The target is a DUF952 domain-containing protein from Pirellulaceae.

Target sequence: MSGVIYKILPRSVWELAKQDGIFSGHGIDLDDGFIHLSDVSQVGETLERYFMGHDDLLLLEVLTQPLGASLRWEASRNGEKFPHVYGDIPIEAIVTVHQLPLDDQGHHRLPGGLNRVDKGHGN

Starting binder sequence: SLEERIVELVQLAVDVRRAYKAGDAERTTELMADFFRENPEFIEEYAEIVAEEAARRSRELSEEELFEMLVKAFPELIRRETVRIARQLQ

Folding the sequences together gives this model.
């Protein structure tokens, strides 16, 4: 079973990556020197903490197998481990692109199936 | 395994793109030709992708534009297959 990890980006950034054939990072990824991604359980909180009210966002599903050793799970906020990619992500590893529409409260609607993930029980 | 297939396909798409961007037309063509020799069942889908790309234009394509389109259609073929395999694994 292949694992997947997730990237949240503006649509315009994804369109440029498609032209280039690779995604090399956006925003703080460029400053930090690695691409910040999320596992399935981390997507909702990441949207709430960093993306509340941002429109025209996409949620990319990224296969982990083609990333090899460039993928590292490293401690970030609160000591929780997050997937970081040290290198580019070829667009052929990005297998699903979901839209993230906003509701009236500025929260993003997650695609079906992702709403049932364990978010650490709100601890 | 399906997972090994995904890794192989993604690497092939990366190699084709690198060869093309480096101006190595011979290597670019060789990589694509080797794939179709070993996987002839993909020739029809590849031709369909090329036709779809050509139809998006309202005018004739030069030979140079056609070559570029042929090369760019190959990673798209690969991406479609990786999506299908990934769906089977989920």
């Amino acid at each position: 079973m292949s694992g997947v990890i997730y990237k949240i980006l503006p649509r315009s950034v994804w369109e440029l990556a498609k032209q280039d054939g690779i995604f090399s990072g956006h925003g703080i990824d460029l400053d930090d020197g690695f691409i910040h991604l999320s596992d399935v359980s981390q997507v909702g909180e990441t949207l709430e903490r960093y993306f509340m009210g941002h429109d025209d966002l996409l949620l990319l599903e990224v296969l982990t197998q083609p990333l090899g050793a460039s993928l590292r799970w490293e401690a970030s906020r609160n000591g929780e481990k997050f997937p970081h990619v040290y290198g580019d992500i070829p667009i052929e590893a990005i297998v699903t692109v979901h839209q993230l529409p906003l509701d009236d409260q500025g929260h993003h609607r997650l695609p079906g199936g992702l709403n049932r993930v364990d978010k650490g029980h709100g601890n | 395994s399906l997972e090994e297939r995904i890794v192989e396909l993604v690497q092939l798409a990366v190699d084709v793109r690198r060869a093309y961007k480096a101006g190595d037309a011979e290597r670019t063509t060789e990589l694509m030709a080797d794939f179709f020799r070993e996987n002839p069942e993909f020739i029809e889908e590849y031709a369909e992708i090329v036709a779809e790309e050509a139809a998006r234009r309202s005018r004739e394509l030069s030979e140079e534009e056609l070559f570029e389109m042929l090369v760019k259609a190959f990673p798209e073929l690969i991406r479609r297959e990786t999506v299908r395999i990934a769906r089977q694994l989920q």

Every structure and outcome here comes from computational prediction, not from an assay.

The first candidate is V10->L. V10 sits in the binder's first helix and rests against the target's P66, P90 and E92. The replacement is predicted to be strongly deleterious, and the model can no longer place the binder reliably. Leucine is just as hydrophobic as valine but reaches farther, so the likely problem is a lack of room between the two rigid prolines. The starting design remains the baseline.

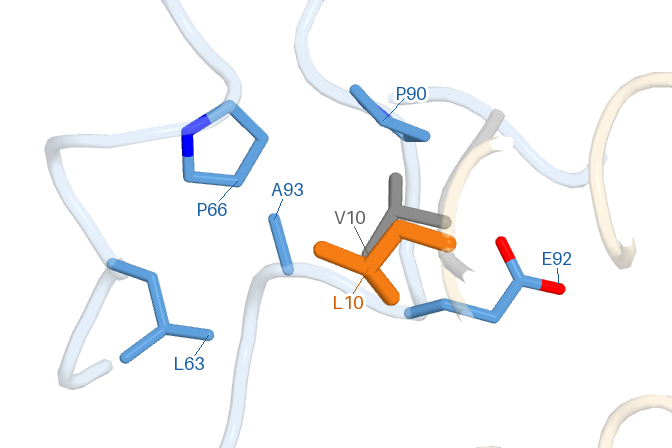
V10->L, with the old side chain in gray, the new one in orange, and target residues L63, P66, P90, E92 and A93 in blue. Throughout, dashed lines are the polar contacts of just the one model drawn; only those that persist from model to model count as bonds in the text.

Next comes E3->D, near the start of the same helix, where the glutamate only grazes the target's Q65. The predicted effect is neutral. The shorter aspartate lies against Q65 and forms a hydrogen bond with it, but a polar contact at the rim may offer little over contact with water. The baseline keeps E3.

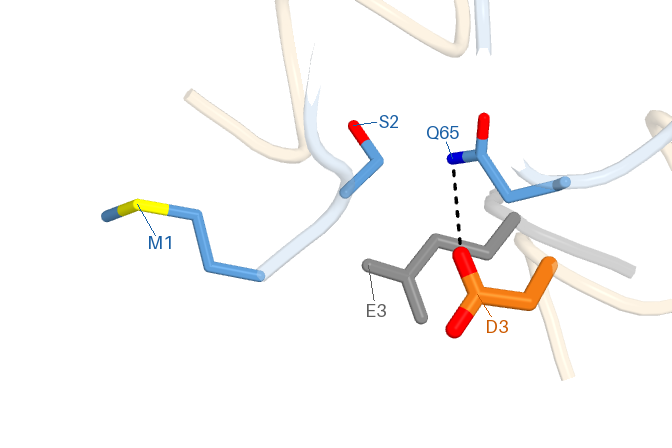
E3->D beside target residues M1, S2 and Q65.

E3->P/V10->M/A86->S changes the glutamate near Q65, the valine between the prolines, and an alanine in the binder's fourth helix that contacts the target's L63 and V95. This candidate ranks far worse, with no dependable binding mode. Methionine may crowd position 10, as leucine seemed to, and serine brings a hydroxyl to a hydrophobic patch. The individual effects cannot be separated.

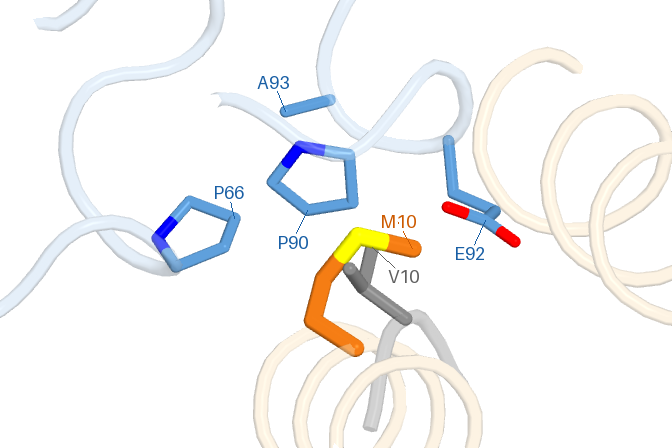
V10->M among target residues P66, P90, E92 and A93.

E3->Y/I6->F/L89->F introduces three aromatic rings. Of the original binder residues, I6 lies against the target's L63 and P66, E3 brushes Q65, and L89, near the end of helix 4, has no consistent contact. Predicted binding is greatly reduced, and the arrangement of the complex becomes uncertain. A rigid ring may fit poorly in the space that I6 occupies, though either of the other replacements could contribute.

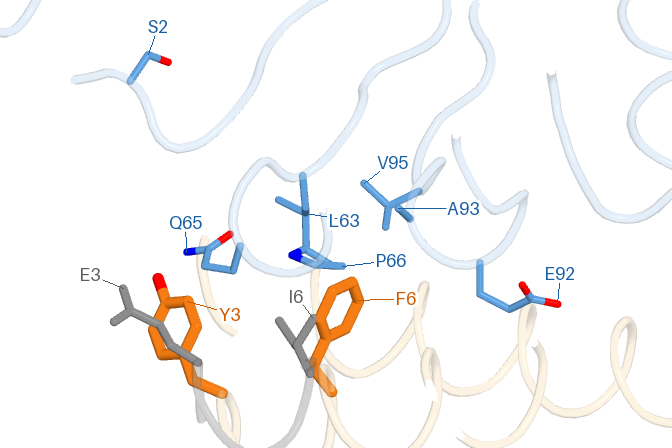
I6->F and E3->Y with target residues S2, L63, Q65, P66, E92, A93 and V95.

In E3->R/R17->V/P75->M, the best-connected of the old residues is R17 in helix 1. It forms a salt bridge with the target's E92, leans on the G21 loop and hydrogen bonds to that glycine's backbone. The binder's E3 and P75 just reach Q65 and E92, respectively. The predicted effect is strongly negative, and no convincing complex emerges. Valine can supply neither the charge nor the hydrogen bond of arginine, which makes position 17 the leading suspect among the three.

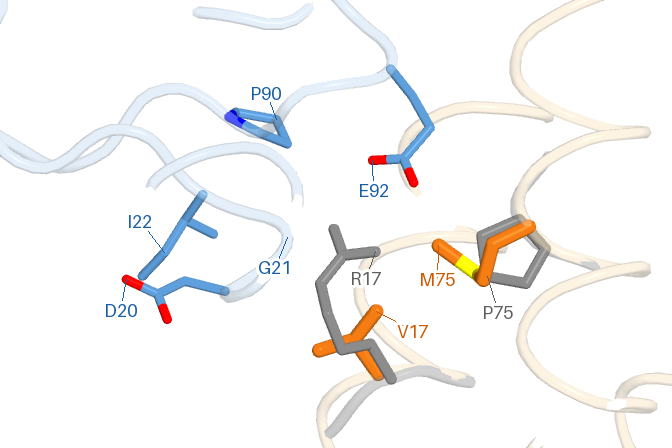
R17->V and P75->M, overlaid on the baseline pose, with target residues D20, G21, I22, P90 and E92.

L89->A trims the leucine near the binder's C terminus, which makes no lasting contact with the target. It is predicted to be very harmful, leaving the binder without a well-defined position. Interface contacts do not explain this. The leucine may help hold the binder's own helices together.

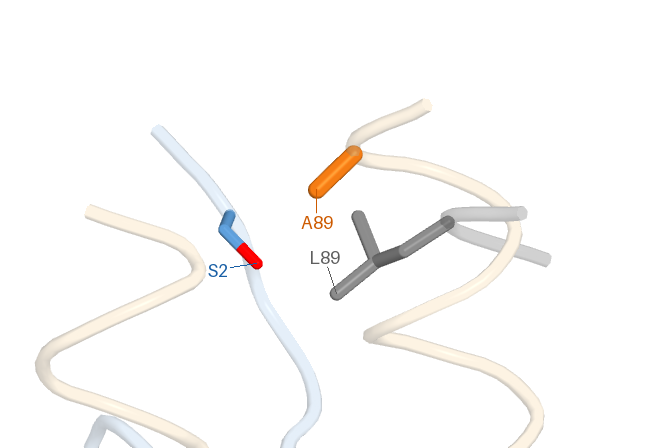
L89->A with target residue S2.

The next candidate is E3->S/V14->L/I78->R. In the baseline, V14 in helix 1 touches the target's P90, I78 in helix 4 rests on E92, and E3 skims Q65. The combination ranks much worse, and its docking is unreliable. An arginine near E92 might seem a good match, but it replaces a hydrophobic side chain that could also support the fold. Leucine may meanwhile be too long for the space beside P90, so the cause remains open.

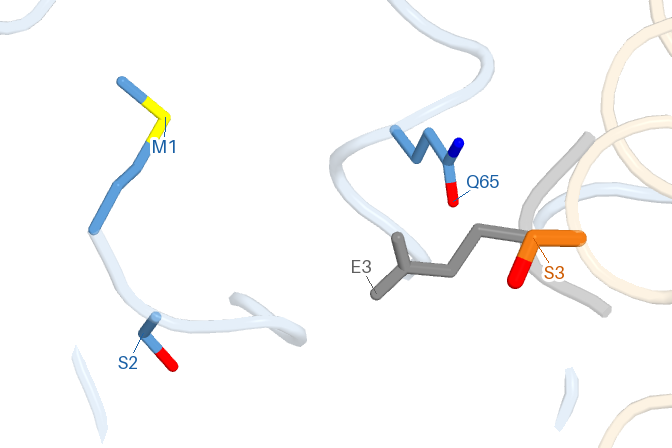
E3->S near target residues M1, S2 and Q65.

L89->V puts a medium-sized, branched side chain in place of the leucine that lies clear of the target. Predicted binding is reduced, though less severely than with alanine. Valine makes no consistent target contact either. The order of leucine, then valine, then alanine fits the idea that hydrophobic bulk here supports the binder's structure. L89 stays.

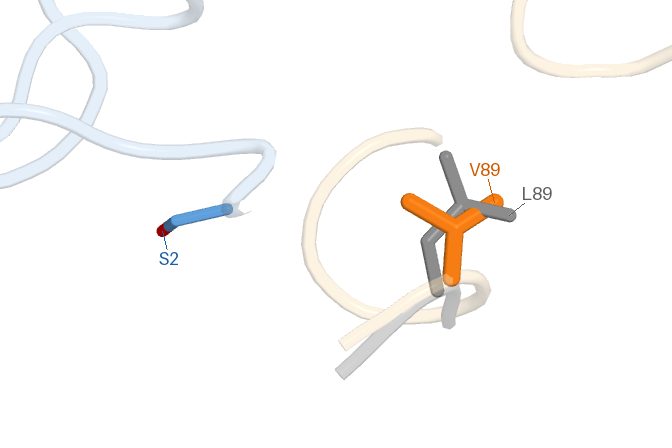
L89->V with target residue S2.

V83->W enlarges a helix 4 residue that sits against V95, on a strand of the target. The replacement is predicted to be deleterious. Tryptophan still contacts V95, but gains no new partner for all its extra surface. The compact valine probably covers this small hydrophobic spot well enough, while the indole is harder to accommodate.

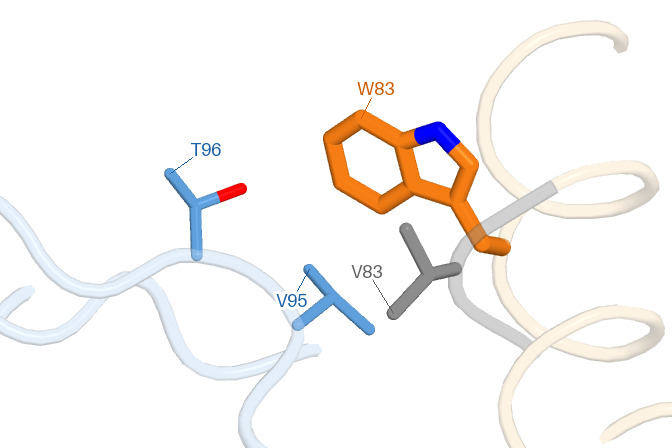
V83->W against target residues V95 and T96.

V10->I adds one carbon to the valine that meets the target's P66, P90 and E92, while preserving its branching next to the backbone. This candidate ranks worse, although the drop is smaller than with leucine. Isoleucine retains all three partners and also reaches A93. That extra contact may reflect crowding more than better packing, consistent with a recess already filled by valine.

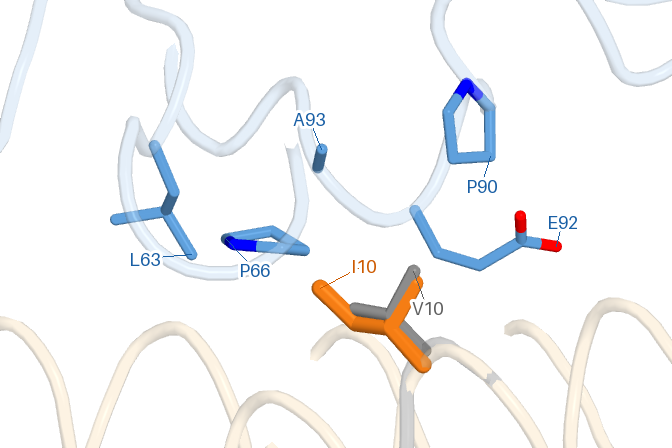
V10->I among target residues L63, P66, P90, E92 and A93.

V14->L/V83->P/A86->L alters three small hydrophobic binder residues: V14 on the target's P90, V83 on V95, and A86 on L63 and V95. The predicted effect is sharply negative, and the model settles on no trustworthy complex. Proline lacks the backbone NH needed to continue a helix and could distort helix 4. The two leucines also add bulk where the surfaces already meet, so any of the three may be responsible.

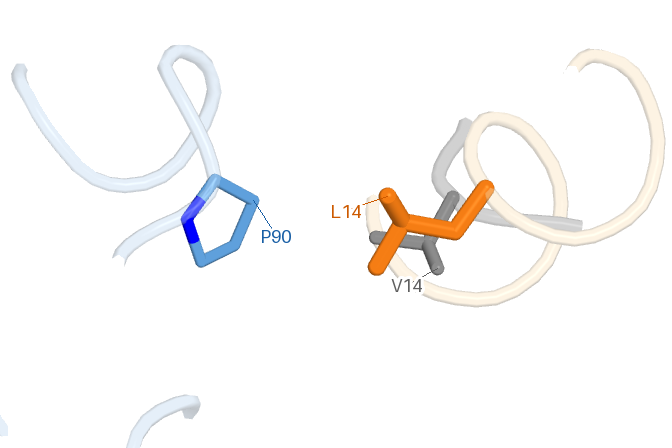
V14->L, superimposed on the baseline pose, next to target residue P90.

A13->K/V14->I/L89->Y follows. The binder's A13 lies against the target's E92, V14 against P90, and L89 outside the regular contacts. Predicted binding falls steeply, with the binder's placement left in doubt. Lysine could in principle pair with E92, but it may not fit where only a methyl group sat, particularly with R17 already engaging that glutamate. The other two replacements prevent a firm assignment.

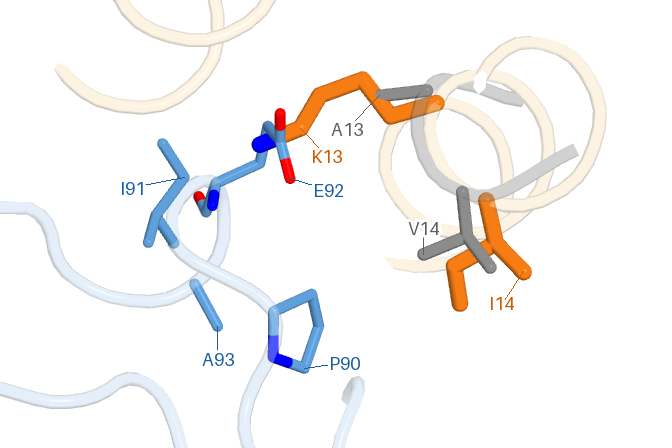
V14->I and A13->K, laid onto the baseline pose, with target residues P90, I91, E92 and A93.

With I6->E/V83->I/R87->F, the binder changes at I6, which covers the target's L63 and P66, at V83, which meets V95, and at R87, which has no regular partner on the target. The set is predicted to be highly deleterious and yields no reliable pose. Placing a carboxylate against leucine and proline is the most plausible cost, since it would shed water without finding a compensating charge, but that replacement is not tested alone.

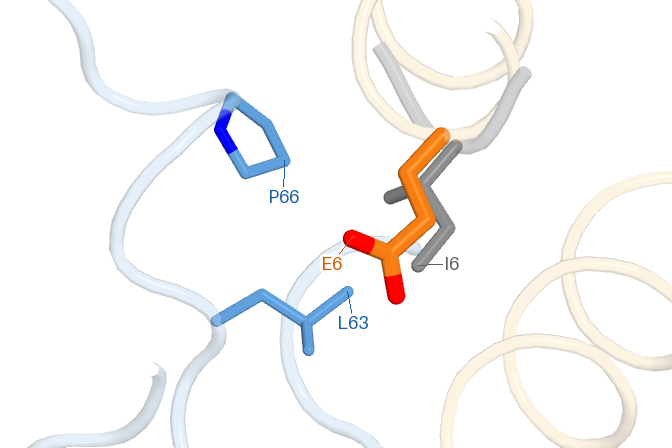
I6->E facing target residues L63 and P66.

P75->D/V83->I/A86->P lies entirely in helix 4. P75 is at the fringe of the target's E92, V83 contacts V95, and A86 contacts both L63 and V95. The candidate ranks far below the baseline, with no clear way of docking. Aspartate may be repelled by E92, and proline at 86 may break the helix where it crosses the hydrophobic patch. The share due to isoleucine is unknown. The baseline is still the starting design.

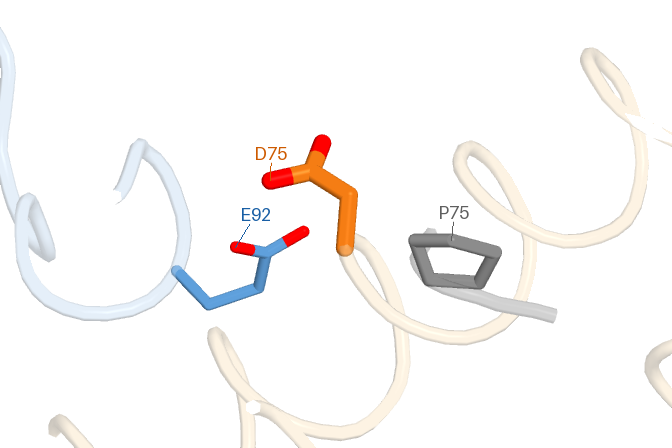
P75->D, overlaid on the baseline pose, near target residue E92.

R79->H replaces a helix 4 arginine that lies against the target's E92 without forming a salt bridge. It is predicted to be strongly beneficial. Histidine preserves the contact with E92 and adds a hydrogen bond to the backbone of I94, in the loop just beyond it. The shorter, less flexible side chain probably presents its ring nitrogen at a suitable distance from the main chain, and this seems to matter more than a full positive charge. This candidate becomes the baseline.

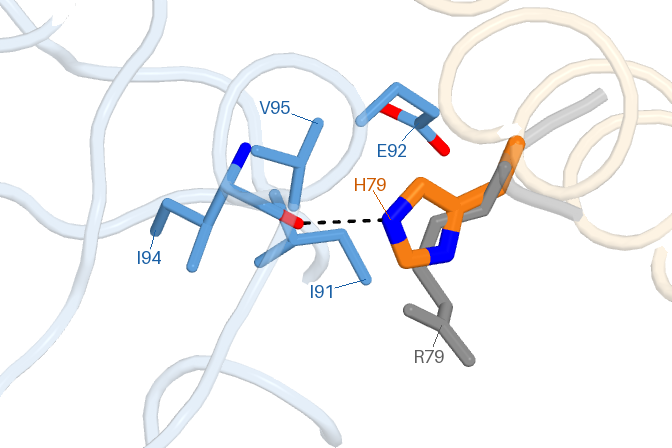
R79->H with target residues I91, E92, I94 and V95.

A13->V/R17->E/H79->M changes three binder residues around the target's E92. A13 rests on it, R17 forms the salt bridge and touches G21, and H79 contacts it while bonding to the I94 backbone. The predicted effect is strongly negative, and the complex loses its defined arrangement. Glutamate at 17 would turn attraction into repulsion, methionine cannot reproduce the histidine's hydrogen bond, and valine may crowd position 13. Their separate costs are unresolved.

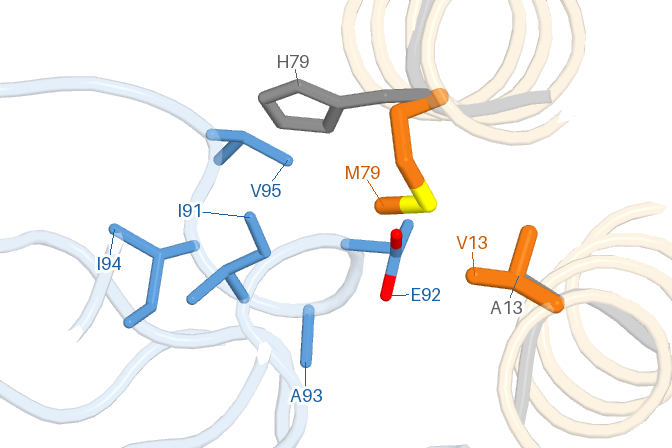
H79->M and A13->V with target residues I91, E92, A93, I94 and V95.

R17->L changes only the arginine that pairs with the target's E92 and leans on G21. Predicted binding is drastically reduced, and no pose can be trusted. Leucine suits a helix well, so the lost charge and reach are the likelier explanation. This agrees with the earlier combinations carrying valine or glutamate here, and shows that replacing R17 can be enough to disrupt the modelled complex. The baseline keeps R17 along with H79.

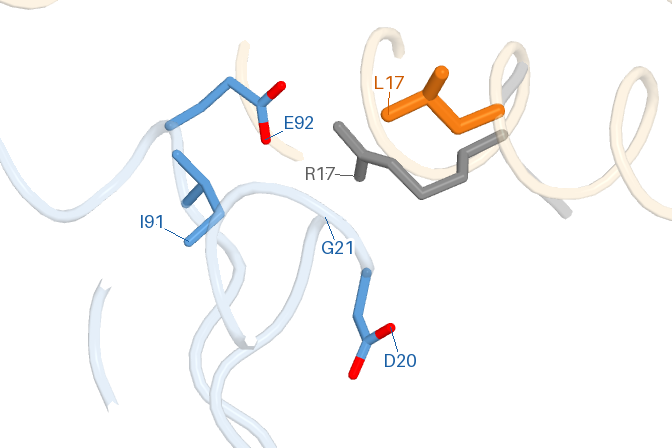
R17->L with target residues D20, G21, I91 and E92.

K72->F/P75->G/T82->V makes three replacements along helix 4. K72 has no persistent target contact, and P75 only grazes the target's E92. T82, which hydrogen bonds to the E92 backbone in the starting design, makes just a glancing contact with that residue in the current baseline. The combination is predicted to be helpful. F72 now brushes the target's K18, G75 stays at the edge of E92, and V82 lightly touches L63, E92 and V95. Valine may suit those hydrophobic neighbors better than a threonine whose hydroxyl has no target partner. The contacts are too faint to explain the gain, however, and no single replacement can take the credit. All three are carried forward.

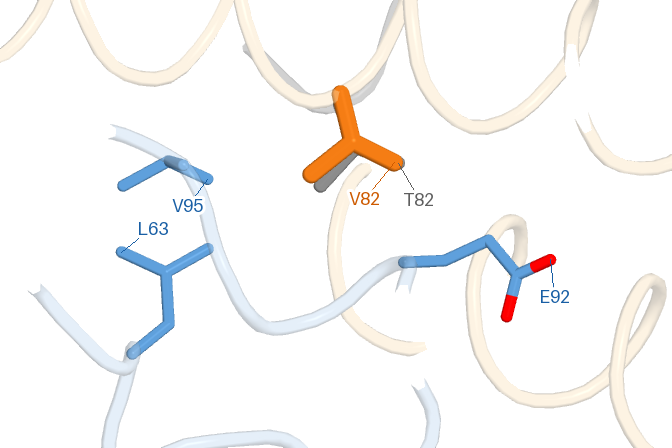
T82->V among target residues L63, E92 and V95.

The best design overall is therefore K72->F/P75->G/R79->H/T82->V. It ranks far better than the starting design, and its interface is modelled with confidence. In this complex, H79 hydrogen bonds to the backbones of the target's I91 and I94 and rests against I91 and E92.

Final binder sequence: SLEERIVELVQLAVDVRRAYKAGDAERTTELMADFFRENPEFIEEYAEIVAEEAARRSRELSEEELFEMLVFAFGELIHREVVRIARQLQ

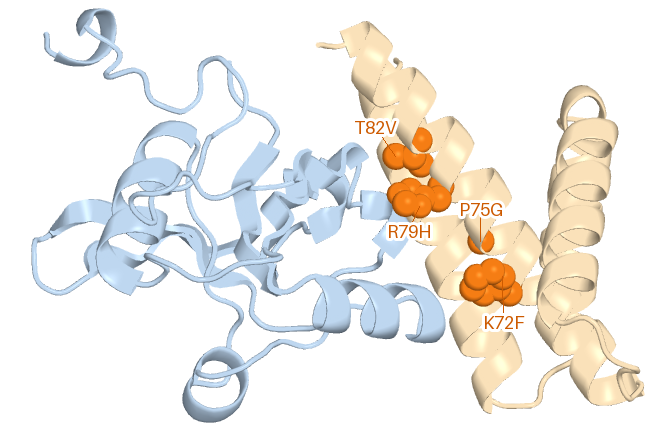
The whole final complex, with the target in pale blue, the binder in pale orange, and the side chains that differ from the start as orange spheres.

For this target, the predictions favor two helices that bring compact hydrophobic side chains to L63, P66, P90 and V95, with well-placed polar groups around E92. On the binder, valine is preferred at 10, between the prolines, and does better than tryptophan at 83, against V95. I6 on L63 and P66, A13 on E92, V14 on P90 and A86 on L63 complete the close fit, although they are changed only in combinations. The clearest polar preferences are arginine at 17, reaching both E92 and the G21 backbone, and histidine at 79, bonding to the main chain on either side of E92. V7 on Q65 and K21, bonded to the D20 backbone, also persist in the interface but are never varied.

The predictions argue against enlarging V10, putting a large ring at 83, removing the charge at 17, or shrinking L89, even though that leucine has no consistent target contact. More tentatively, they disfavor prolines late in helix 4 and acidic residues facing the hydrophobic patch or E92. An extra contact does not by itself improve predicted binding: the favored side chains appear to be those that fit the available space and meet their polar partners at the right distance.